# Side-chain edits in a minibinder against a 2'-5' RNA ligase family protein

The target is a 2'-5' RNA ligase family protein from Clostridiaceae, possibly a single domain of it.

Target sequence: MNYSVVFYFDDETDNKITSLIHLIVDNGVNDYLILNKVPPHITIADFDCEDISSVINSLEVYKEKIRQDFVYWASIGLFNPSVLFLAPIVNQFLLKSCEMVNNLIKAVPKAENNSYYIPNQWVPHTTIAAKLSSQEIERAFLVVNDNFKAFGGYVTKLALVQNEPRTDIKVWNLQE

Starting binder sequence: RRRARISGDISDDDEFLSLLRRIISLLLNSDDDDDFSYKRVQLVHNDKKTGRNHVIYLDFYDDD

This is the structural model for those sequences.
């Protein structure tokens, strides 16, 4: 099965990003993220695994070593061909968390990490529109470009997510 | 007048180049009355043959 490890944010930050997602939809772009109940997040690992219990146990140990930390979304980004995202400034918190989580998963037998999330290849992002057609990507980009100002917020949660359908398997609150 | 600078790892993929040109056109033709002095847009293409991300930065600024 395919899984992701993600960060979630404080309520104020989550609301800001959610409001931007709704604004895009209100301007005639698809509602994929709303329909599929995909909350704002940053994915720090993506992997296939047969023994998810081993991963859960490792993450339970690791989450005791992470504190809440600050993220600053400074720019708009596009993944060709169909994804619009907010790009955070890459900081030590994001780099270290990505490295540590991917190393934990790599140590689990029969776990296979997605190369998109391996250090040196990872492009951190918070998706705000997905499954965009060619016409929708232009409309979504213009809406966001006119309404986005750089902002910061706090990562407050770590989560293990099973993909397709998206289900939060475990959510941990991080220490202040 | 507004200008664009392109930097980073430019892919030769036709769909990516088409997207790049479209975004440049949108930003250069944007009617932006705010305190616009600098914006960055990040464009990413994943090369499925190599698994590598090609990241391009578009930097837009007013030419004084």
């Amino acid at each position: 099965m395919n899984y992701s490890v993600v960060f979630y944010f404080d309520d104020e930050t989550d609301n800001k990003i959610t409001s931007l997602i709704h604004l895009i939809v209100d301007n005639g772009v698809n509602d994929y993220l709303i329909l599929n109940k995909v909350p704002p997040h940053i994915t720090i690992a993506d992997f296939d695994c047969e023994d998810i219990s081993s991963v859960i146990n490792s993450l339970e140990v690791y989450k005791e070593k992470i504190r809440q930390d600050f993220v600053y979304w400074a720019s708009i980004g596009l993944f060709n061909p169909s994804v619009l995202f907010l790009a955070p400034i890459v900081n030590q918190f994001l780099l270290k968390s990505c490295e540590m989580v991917n190393n934990l998963i790599k140590a689990v037998p029969k776990a296979e990490n997605n190369s998109y999330y391996i250090p040196n290849q990872w492009v951190p992002h918070t998706t705000i529109a997905a499954k965009l057609s060619s016409q929708e990507i232009e409309r979504a980009f213009l809406v966001v470009n006119d309404n986005f100002k750089a902002f910061g917020g706090y990562v407050t949660k770590l989560a293990l997510v099973q993909n397709e359908p998206r289900t939060d398997i475990k959510v941990w609150n991080l220490q202040e | 007048r507004r200008r664009a600078r392109i930097s980073g790892d430019i892919s030769d993929d036709d769909e990516f180049l088409s997207l790049l040109r479209r975004i440049i056109s949108l930003l250069l033709n944007s009617d932006d009355d705010d305190d616009f002095s600098y914006k960055r847009v990040q464009l990413v293409h994943n090369d499925k043959k190599t698994g590598r991300n090609h990241v391009i930065y578009l930097d837009f600024y007013d030419d004084d």

The site combines a target strand running from Ser75 to Phe79, a helical face from Ser134 to Asp146, and loops bearing Asn80, Tyr116 and Val123. The 64-residue binder pairs its second strand with the target's strand and lays its first helix against the helical face. Residues numbered above 64 always belong to the target, and all others to the binder.

All structures and binding outcomes here are computational estimates, and none has been measured. Each step edits the reference, meaning the best design so far, and is compared with it.

## Step 1: p.Leu26Tyr + p.Asn53Gln

Leu26, in the binder's helix, rests on target Glu138 and Leu142. Asn53, in its third strand, touches Val123 and hydrogen-bonds to the Gln121 backbone. Predicted affinity falls sharply, and the starting design remains the reference. Tyr26 keeps only Leu142, Gln53 shifts its bond to the Val123 backbone, and Arg22 loses part of its hold on Ser134 and Glu138. The bulkier ring may displace the helix, though either edit could be responsible.

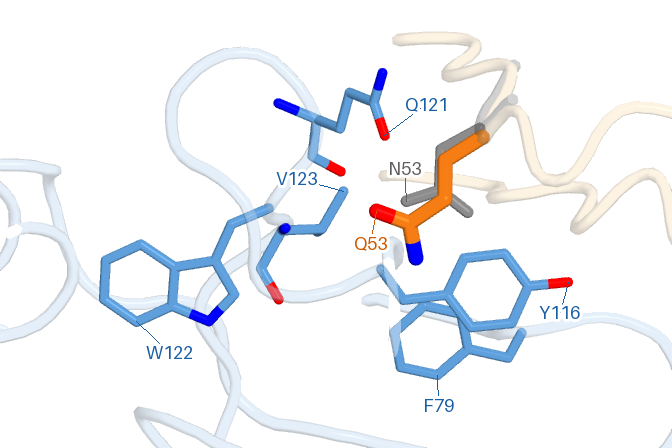
p.Asn53Gln near target Tyr116, Gln121 and Val123, with the old side chain gray, the new one orange and target residues blue. Throughout, dashed lines are the polar contacts of just the one model drawn; some don't hold up in repeat predictions, and the text doesn't count them.

## Step 2: p.Ser30Asn

Ser30, in a binder loop, only grazes target Asn145. The edited design is predicted to bind better and becomes the reference. Asn30 lies lightly against Leu142, Asn145 and Asp146, while binder Glu15 gains contact with Pro81. A longer polar side chain plausibly suits this largely polar edge, but such faint contacts explain little.

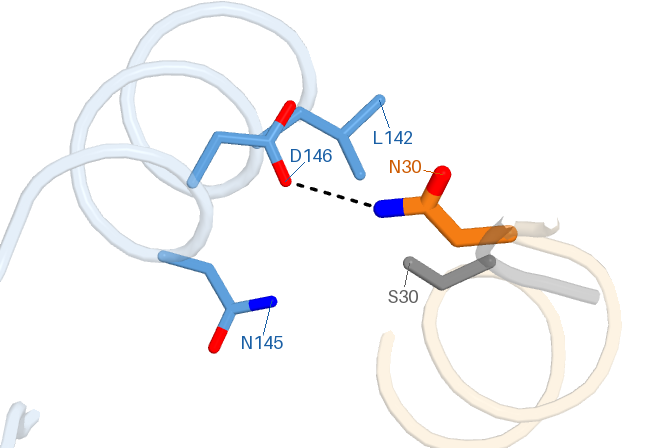
p.Ser30Asn beside target Leu142, Asn145 and Asp146.

## Step 3: p.Lys39Glu + p.Val44Ile

Both positions lie in the pairing strand. Lys39 hydrogen-bonds to the target's Asn145 backbone, while Val44 pairs with Leu78 and Asn80 and nestles against Phe79, Phe85 and Val123. The predicted effect is strongly negative, and both edits are dropped. The binder cannot be placed reliably, so explanations are tentative: glutamate cannot donate lysine's hydrogen bond, and isoleucine may overfill a snug hydrophobic patch.

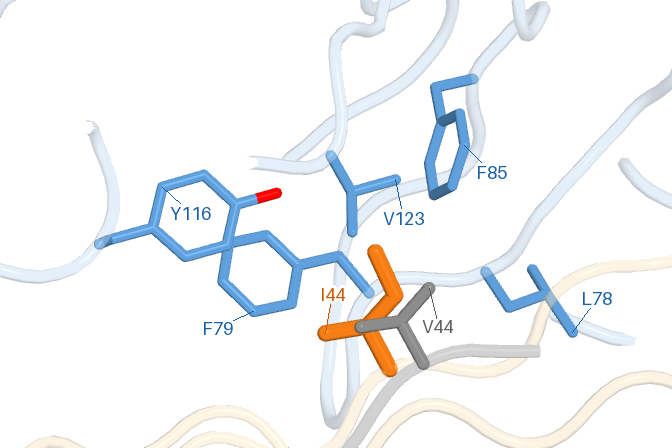
p.Val44Ile among target Phe79, Phe85 and Val123.

## Step 4: p.Leu19Tyr + p.Arg40Lys

Helix residue Leu19 contacts target Leu78, Asn80 and Ile137, and strand residue Arg40 lies against Ser75. The design ranks far worse and is set aside. Tyr19 retains all of leucine's partners, whereas Lys40 only brushes Ser75 and Ile76, and Glu15 leaves Pro81. The contacts cast more suspicion on the lysine, although this pair cannot separate the two.

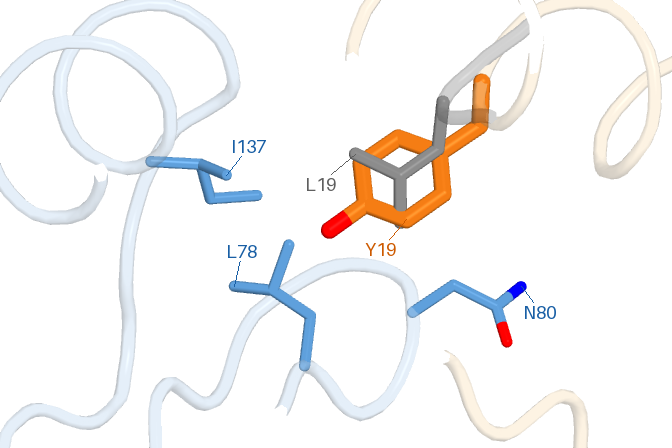
p.Leu19Tyr beside target Leu78, Asn80 and Ile137.

## Step 5: p.Arg40Lys

Here the binder's Arg40, which rests on target Ser75, changes alone. Predicted affinity drops steeply, and the reference keeps arginine. Lysine again makes only glancing contact, Leu19 loses Leu78, and Arg22 loses its bond to the Ser134 backbone. Since the charge is conserved, arginine's reach or flat guanidinium group probably matters. This edit could account for the previous loss, leaving the effect of Tyr19 unresolved.

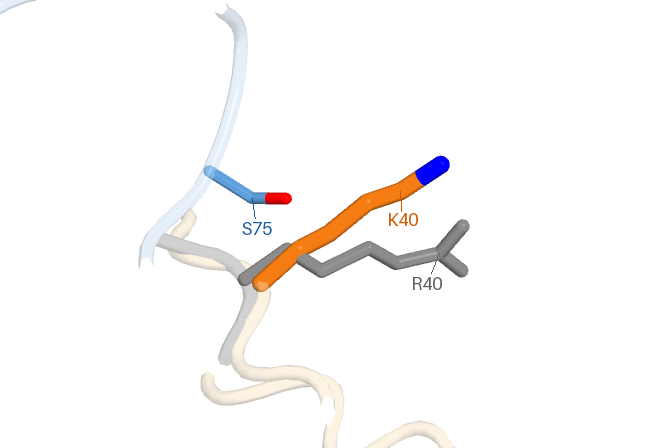
p.Arg40Lys next to target Ser75.

## Step 6: p.Leu27Met + p.Asp32Ser

Leu27 in the helix touches target Phe141, while loop residue Asp32 has no lasting partner. The predicted effect is positive, and both edits enter the reference. Met27 spans Phe141 and Asn145, and Ser32 hydrogen-bonds to Asp146. Methionine's flexible length may extend the packing, and serine may relieve repulsion between two aspartates. Their separate contributions are unknown.

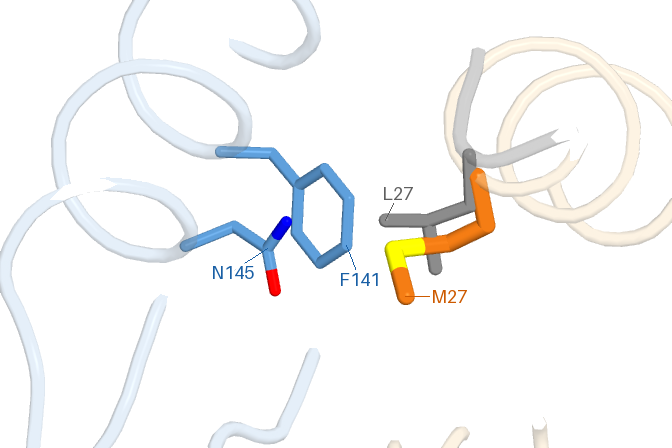
p.Leu27Met against target Phe141 and Asn145.

## Step 7: p.Asp13Asn + p.His45Ala

Loop residue Asp13 skims target Asn80, to which His45 in the pairing strand hydrogen-bonds. This pair is predicted to bind worse and is not retained. Asn13 remains peripheral, Ala45 cannot make the side-chain bond, and Leu19 also leaves Asn80. A looser hold on that residue is the likely cost, despite a new bond from binder Asp33 to Asn145.

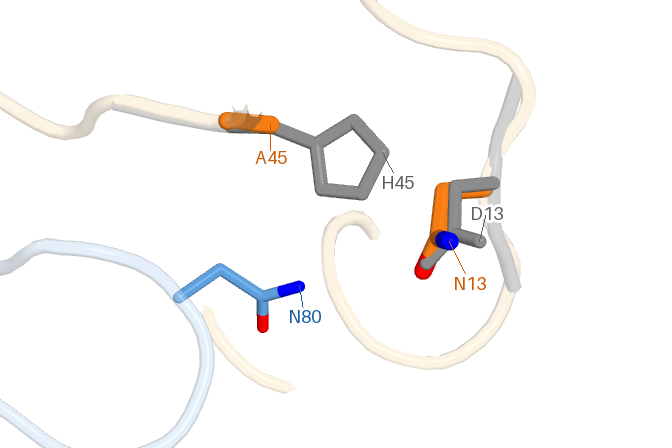
p.His45Ala and p.Asp13Asn around target Asn80.

## Step 8: p.Asn46Tyr + p.Asn53Pro

Asn46, in the pairing strand, touches and hydrogen-bonds to target Tyr116. Asn53 contacts Val123 and bonds to the Gln121 backbone. Predicted affinity rises, and both edits are carried forward. Tyr46 lies against Phe79 and Tyr116 and bonds to the backbones of Tyr116, Gln121 and Val123, while Pro53 rests on Gln121 and Val123. The two rings may fill this corner more fully, but neither can be credited alone.

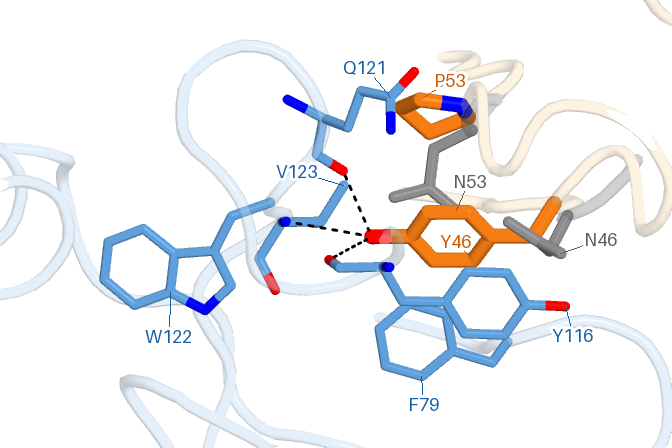
p.Asn46Tyr and p.Asn53Pro beside target Phe79, Tyr116, Gln121 and Val123.

## Step 9: p.Phe16Glu + p.Arg22Ala

In the binder's helix, Phe16 covers target Asn80, and Arg22 hydrogen-bonds to Ser134 and forms a salt bridge with Glu138. The design ranks worse, leaving the reference unchanged. Glu16 scarcely reaches Asn80, and His45 loses its bond there. Ala22 still touches Glu138 but offers neither charge nor side-chain hydrogen bonds. Either loss could weaken the helix's attachment.

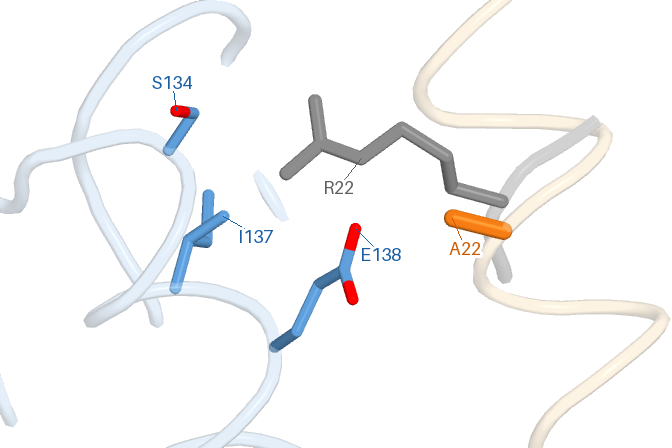
p.Arg22Ala facing target Ser134, Ile137 and Glu138.

## Step 10: p.Gln42Ile

Gln42 pairs through its backbone with target Ile76 and Leu78, and its side chain meets Phe85. Predicted affinity is essentially unchanged, so glutamine stays. Ile42 preserves the pairing and trades Phe85 for Ser75. The position appears to contribute mainly through its main chain.

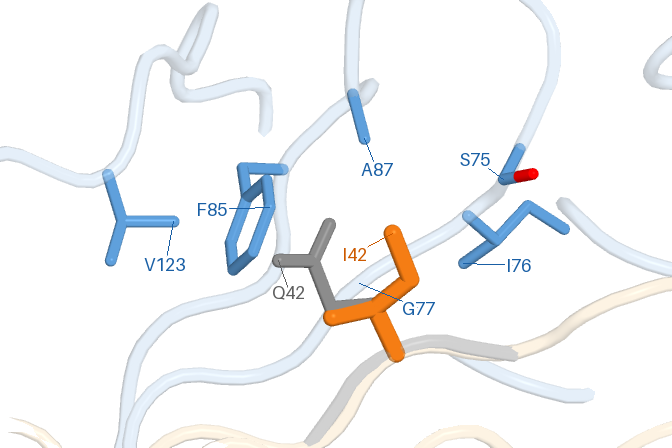
p.Gln42Ile near target Ser75, Ile76 and Phe85.

## Step 11: p.Leu26Phe + p.Met27Tyr

Leu26 sits on target Glu138 and Leu142, and its helix neighbor Met27 on Phe141 and Asn145. The predicted effect is negative, and neither edit is kept. Phe26 exchanges Glu138 for Phe141. Tyr27 gains a hydrogen bond to Asn145, while Lys39 loses one to the same residue. Rigid aromatic rings may fit between the helices less well than aliphatic chains.

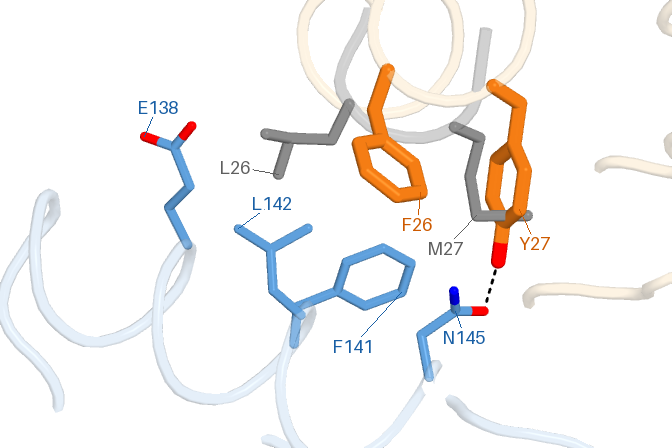
p.Leu26Phe and p.Met27Tyr against target Glu138, Phe141, Leu142 and Asn145.

## Step 12: p.Leu43Arg + p.Tyr46Phe

Strand residue Leu43 contacts target Leu78, while Tyr46 combines packing on Phe79 and Tyr116 with bonds to the nearby target backbone. Predicted affinity falls, and the reference stands. Phe46 keeps the packing but, without a hydroxyl, loses the bonds. Arg43 still touches Leu78, and several helix contacts disappear. A charge in hydrophobic surroundings, the missing hydroxyl, or both may be responsible.

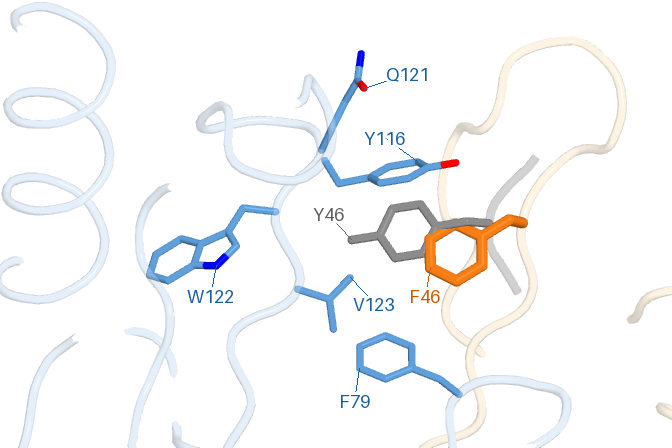
p.Tyr46Phe near target Phe79, Tyr116, Gln121 and Val123.

## Step 13: p.Leu17Gln + p.Gln42Ile

Leu17 in the helix has no consistent target contact, and Gln42 pairs with target Ile76 and Leu78 while touching Phe85. The design ranks about level with the reference and is not adopted. Gln17 stays off the interface, and Ile42 behaves as it does alone, suggesting that the change at position 17 matters little.

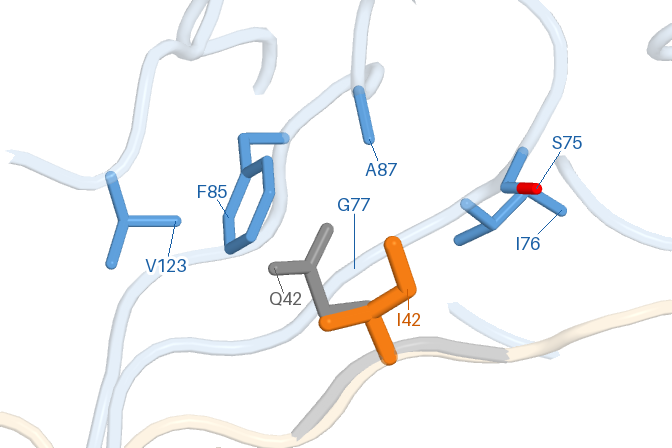
p.Gln42Ile alongside target Ser75, Ile76 and Phe85.

## Step 14: p.Met27Arg + p.Leu43Ala

Met27 in the helix meets target Phe141 and Asn145, and Leu43 in the strand meets Leu78. The variant is predicted to bind worse and is discarded. Arg27 keeps methionine's partners and bonds to Asn145, but Ala43 hardly reaches Leu78. Binder Tyr38 gains contacts as Glu15, Leu19 and Arg22 lose some. Removing hydrophobic bulk may let the helix shift, though the arginine could also contribute.

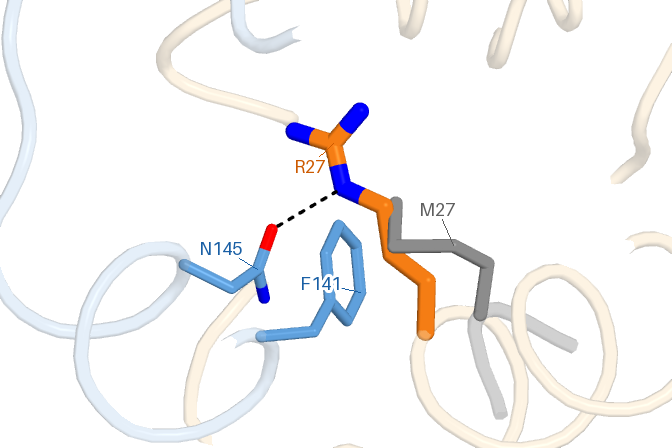
p.Met27Arg beside target Phe141 and Asn145.

## Step 15: p.Phe16Glu + p.Tyr46Lys

Phe16 lies over target Asn80, and Tyr46 occupies the corner formed by Phe79, Tyr116, Gln121 and Val123. The design ranks worse, so both aromatic residues stay. Glu16 barely meets Asn80, and Lys46 finds no stable partner. Lost packing at both positions is a plausible cause, with the shares unresolved.

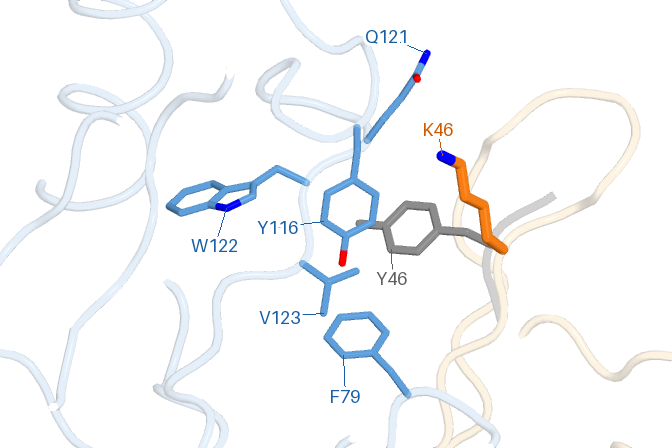
p.Tyr46Lys near target Phe79, Tyr116, Gln121 and Val123.

## Step 16: p.Gln42Leu + p.Tyr46Asn

Gln42 touches target Phe85 while pairing with the target strand, and Tyr46 engages Phe79, Tyr116 and the adjacent backbone. The predicted effect is neutral, and the reference is retained. Leu42 keeps the pairing and reaches Ala87, while Asn46 touches only Tyr116. Binder Arg40 and Thr50 gain backbone bonds to Ser75 and Gln121, respectively. Either the new contacts compensate, or Tyr46 matters less than its many contacts suggest and Pro53 supplies much of the gain in step 8.

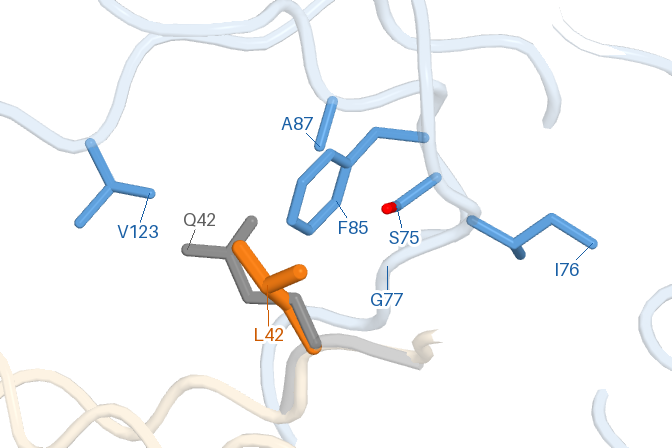
p.Gln42Leu near target Ile76, Phe85 and Ala87.

## Step 17: p.Leu20Arg + p.His45Arg

Helix residue Leu20 makes no persistent target contact, whereas His45 hydrogen-bonds to target Asn80. Predicted affinity declines, and the edits are dropped. Arg20 remains away from the target, and Arg45, like alanine earlier, fails to keep the bond. Histidine's geometry may suit Asn80, although replacing Leu20 could also disturb the binder's own packing.

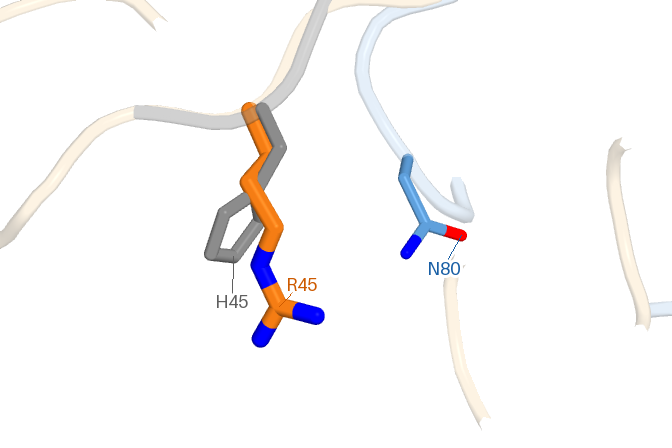
p.His45Arg next to target Asn80.

## Step 18: p.Asp31Ser

Asp31 lies in a binder loop without a regular target partner. The design is predicted to bind about equally well, and aspartate stays. Ser31 likewise makes no lasting contact. Unlike its neighbor Ser32, it finds no bond to target Asp146, which may explain the indifference.

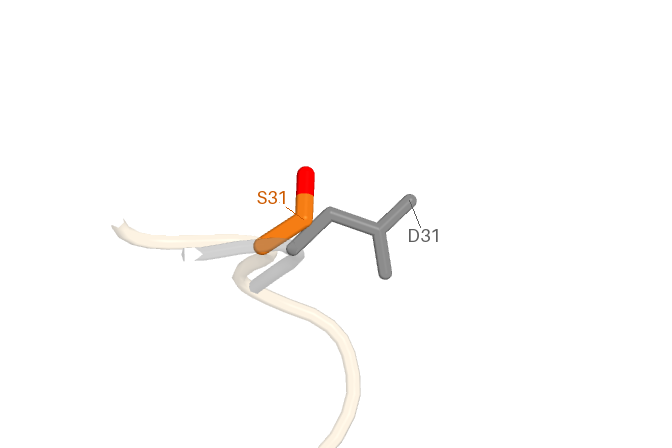
p.Asp31Ser, with no target residue close enough to be drawn.

## Step 19: p.Arg22Tyr + p.Tyr46Phe

Arg22 ties the binder's helix to target Ser134 and Glu138, and Tyr46 bonds to the backbones of Tyr116, Gln121 and Val123. The predicted effect is strongly negative, and neither edit is adopted. Tyr22 hydrogen-bonds to Glu138 but forfeits the salt bridge and the Ser134 bonds. Phe46 again retains only packing, and Ile23 loses Leu78. Losing polar anchors at both ends of the interface probably underlies the drop.

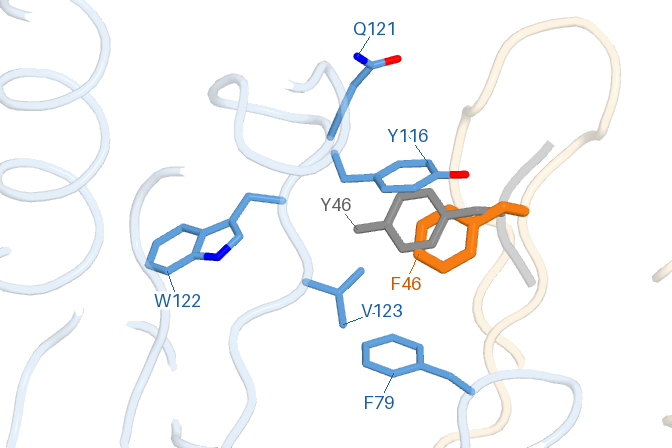
p.Tyr46Phe beside target Phe79, Tyr116, Gln121 and Val123.

## The resulting design

The best design is the reference established in step 8, carrying p.Leu27Met + p.Ser30Asn + p.Asp32Ser + p.Asn46Tyr + p.Asn53Pro. It is predicted to bind far better than the starting design, and its interface is modelled with confidence.

Final binder sequence: RRRARISGDISDDDEFLSLLRRIISLMLNNDSDDDFSYKRVQLVHYDKKTGRPHVIYLDFYDDD

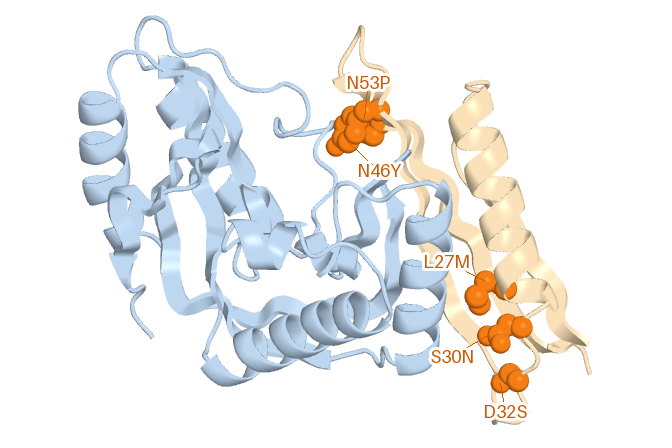
The whole final complex, with the target pale blue, the binder pale orange and side chains that differ from the start as orange spheres.

## What this target wants from a binder

The predictions favor a binder strand paired with target Ile76, Leu78 and Asn80. Along it, they favor Lys39 toward Asn145, Arg40 against Ser75, hydrophobic Leu43 on Leu78, compact Val44 by Phe79 and Phe85, and His45 bonded to Asn80. Position 42 tolerates glutamine, isoleucine and apparently leucine.

In the helix, they favor Phe16 over target Asn80, Arg22 toward Ser134 and Glu138, and aliphatic Ile23, Leu26 and Met27 against the Phe141 and Leu142 patch. At the margins, the preferred residues are small, neutral and polar at binder positions 30 and 32, near Asp146, and Tyr46 with Pro53 near Tyr116 and Val123. Asparagine at 46 also serves alongside Leu42.

The clearest edit to avoid is lysine at 40, whose large predicted cost appears in isolation. The other warnings rest on paired edits: aromatic rings at 26 and 27, glutamate at 16, Glu39 with Ile44, phenylalanine or lysine at 46, and replacement of Arg22, Leu43 or His45.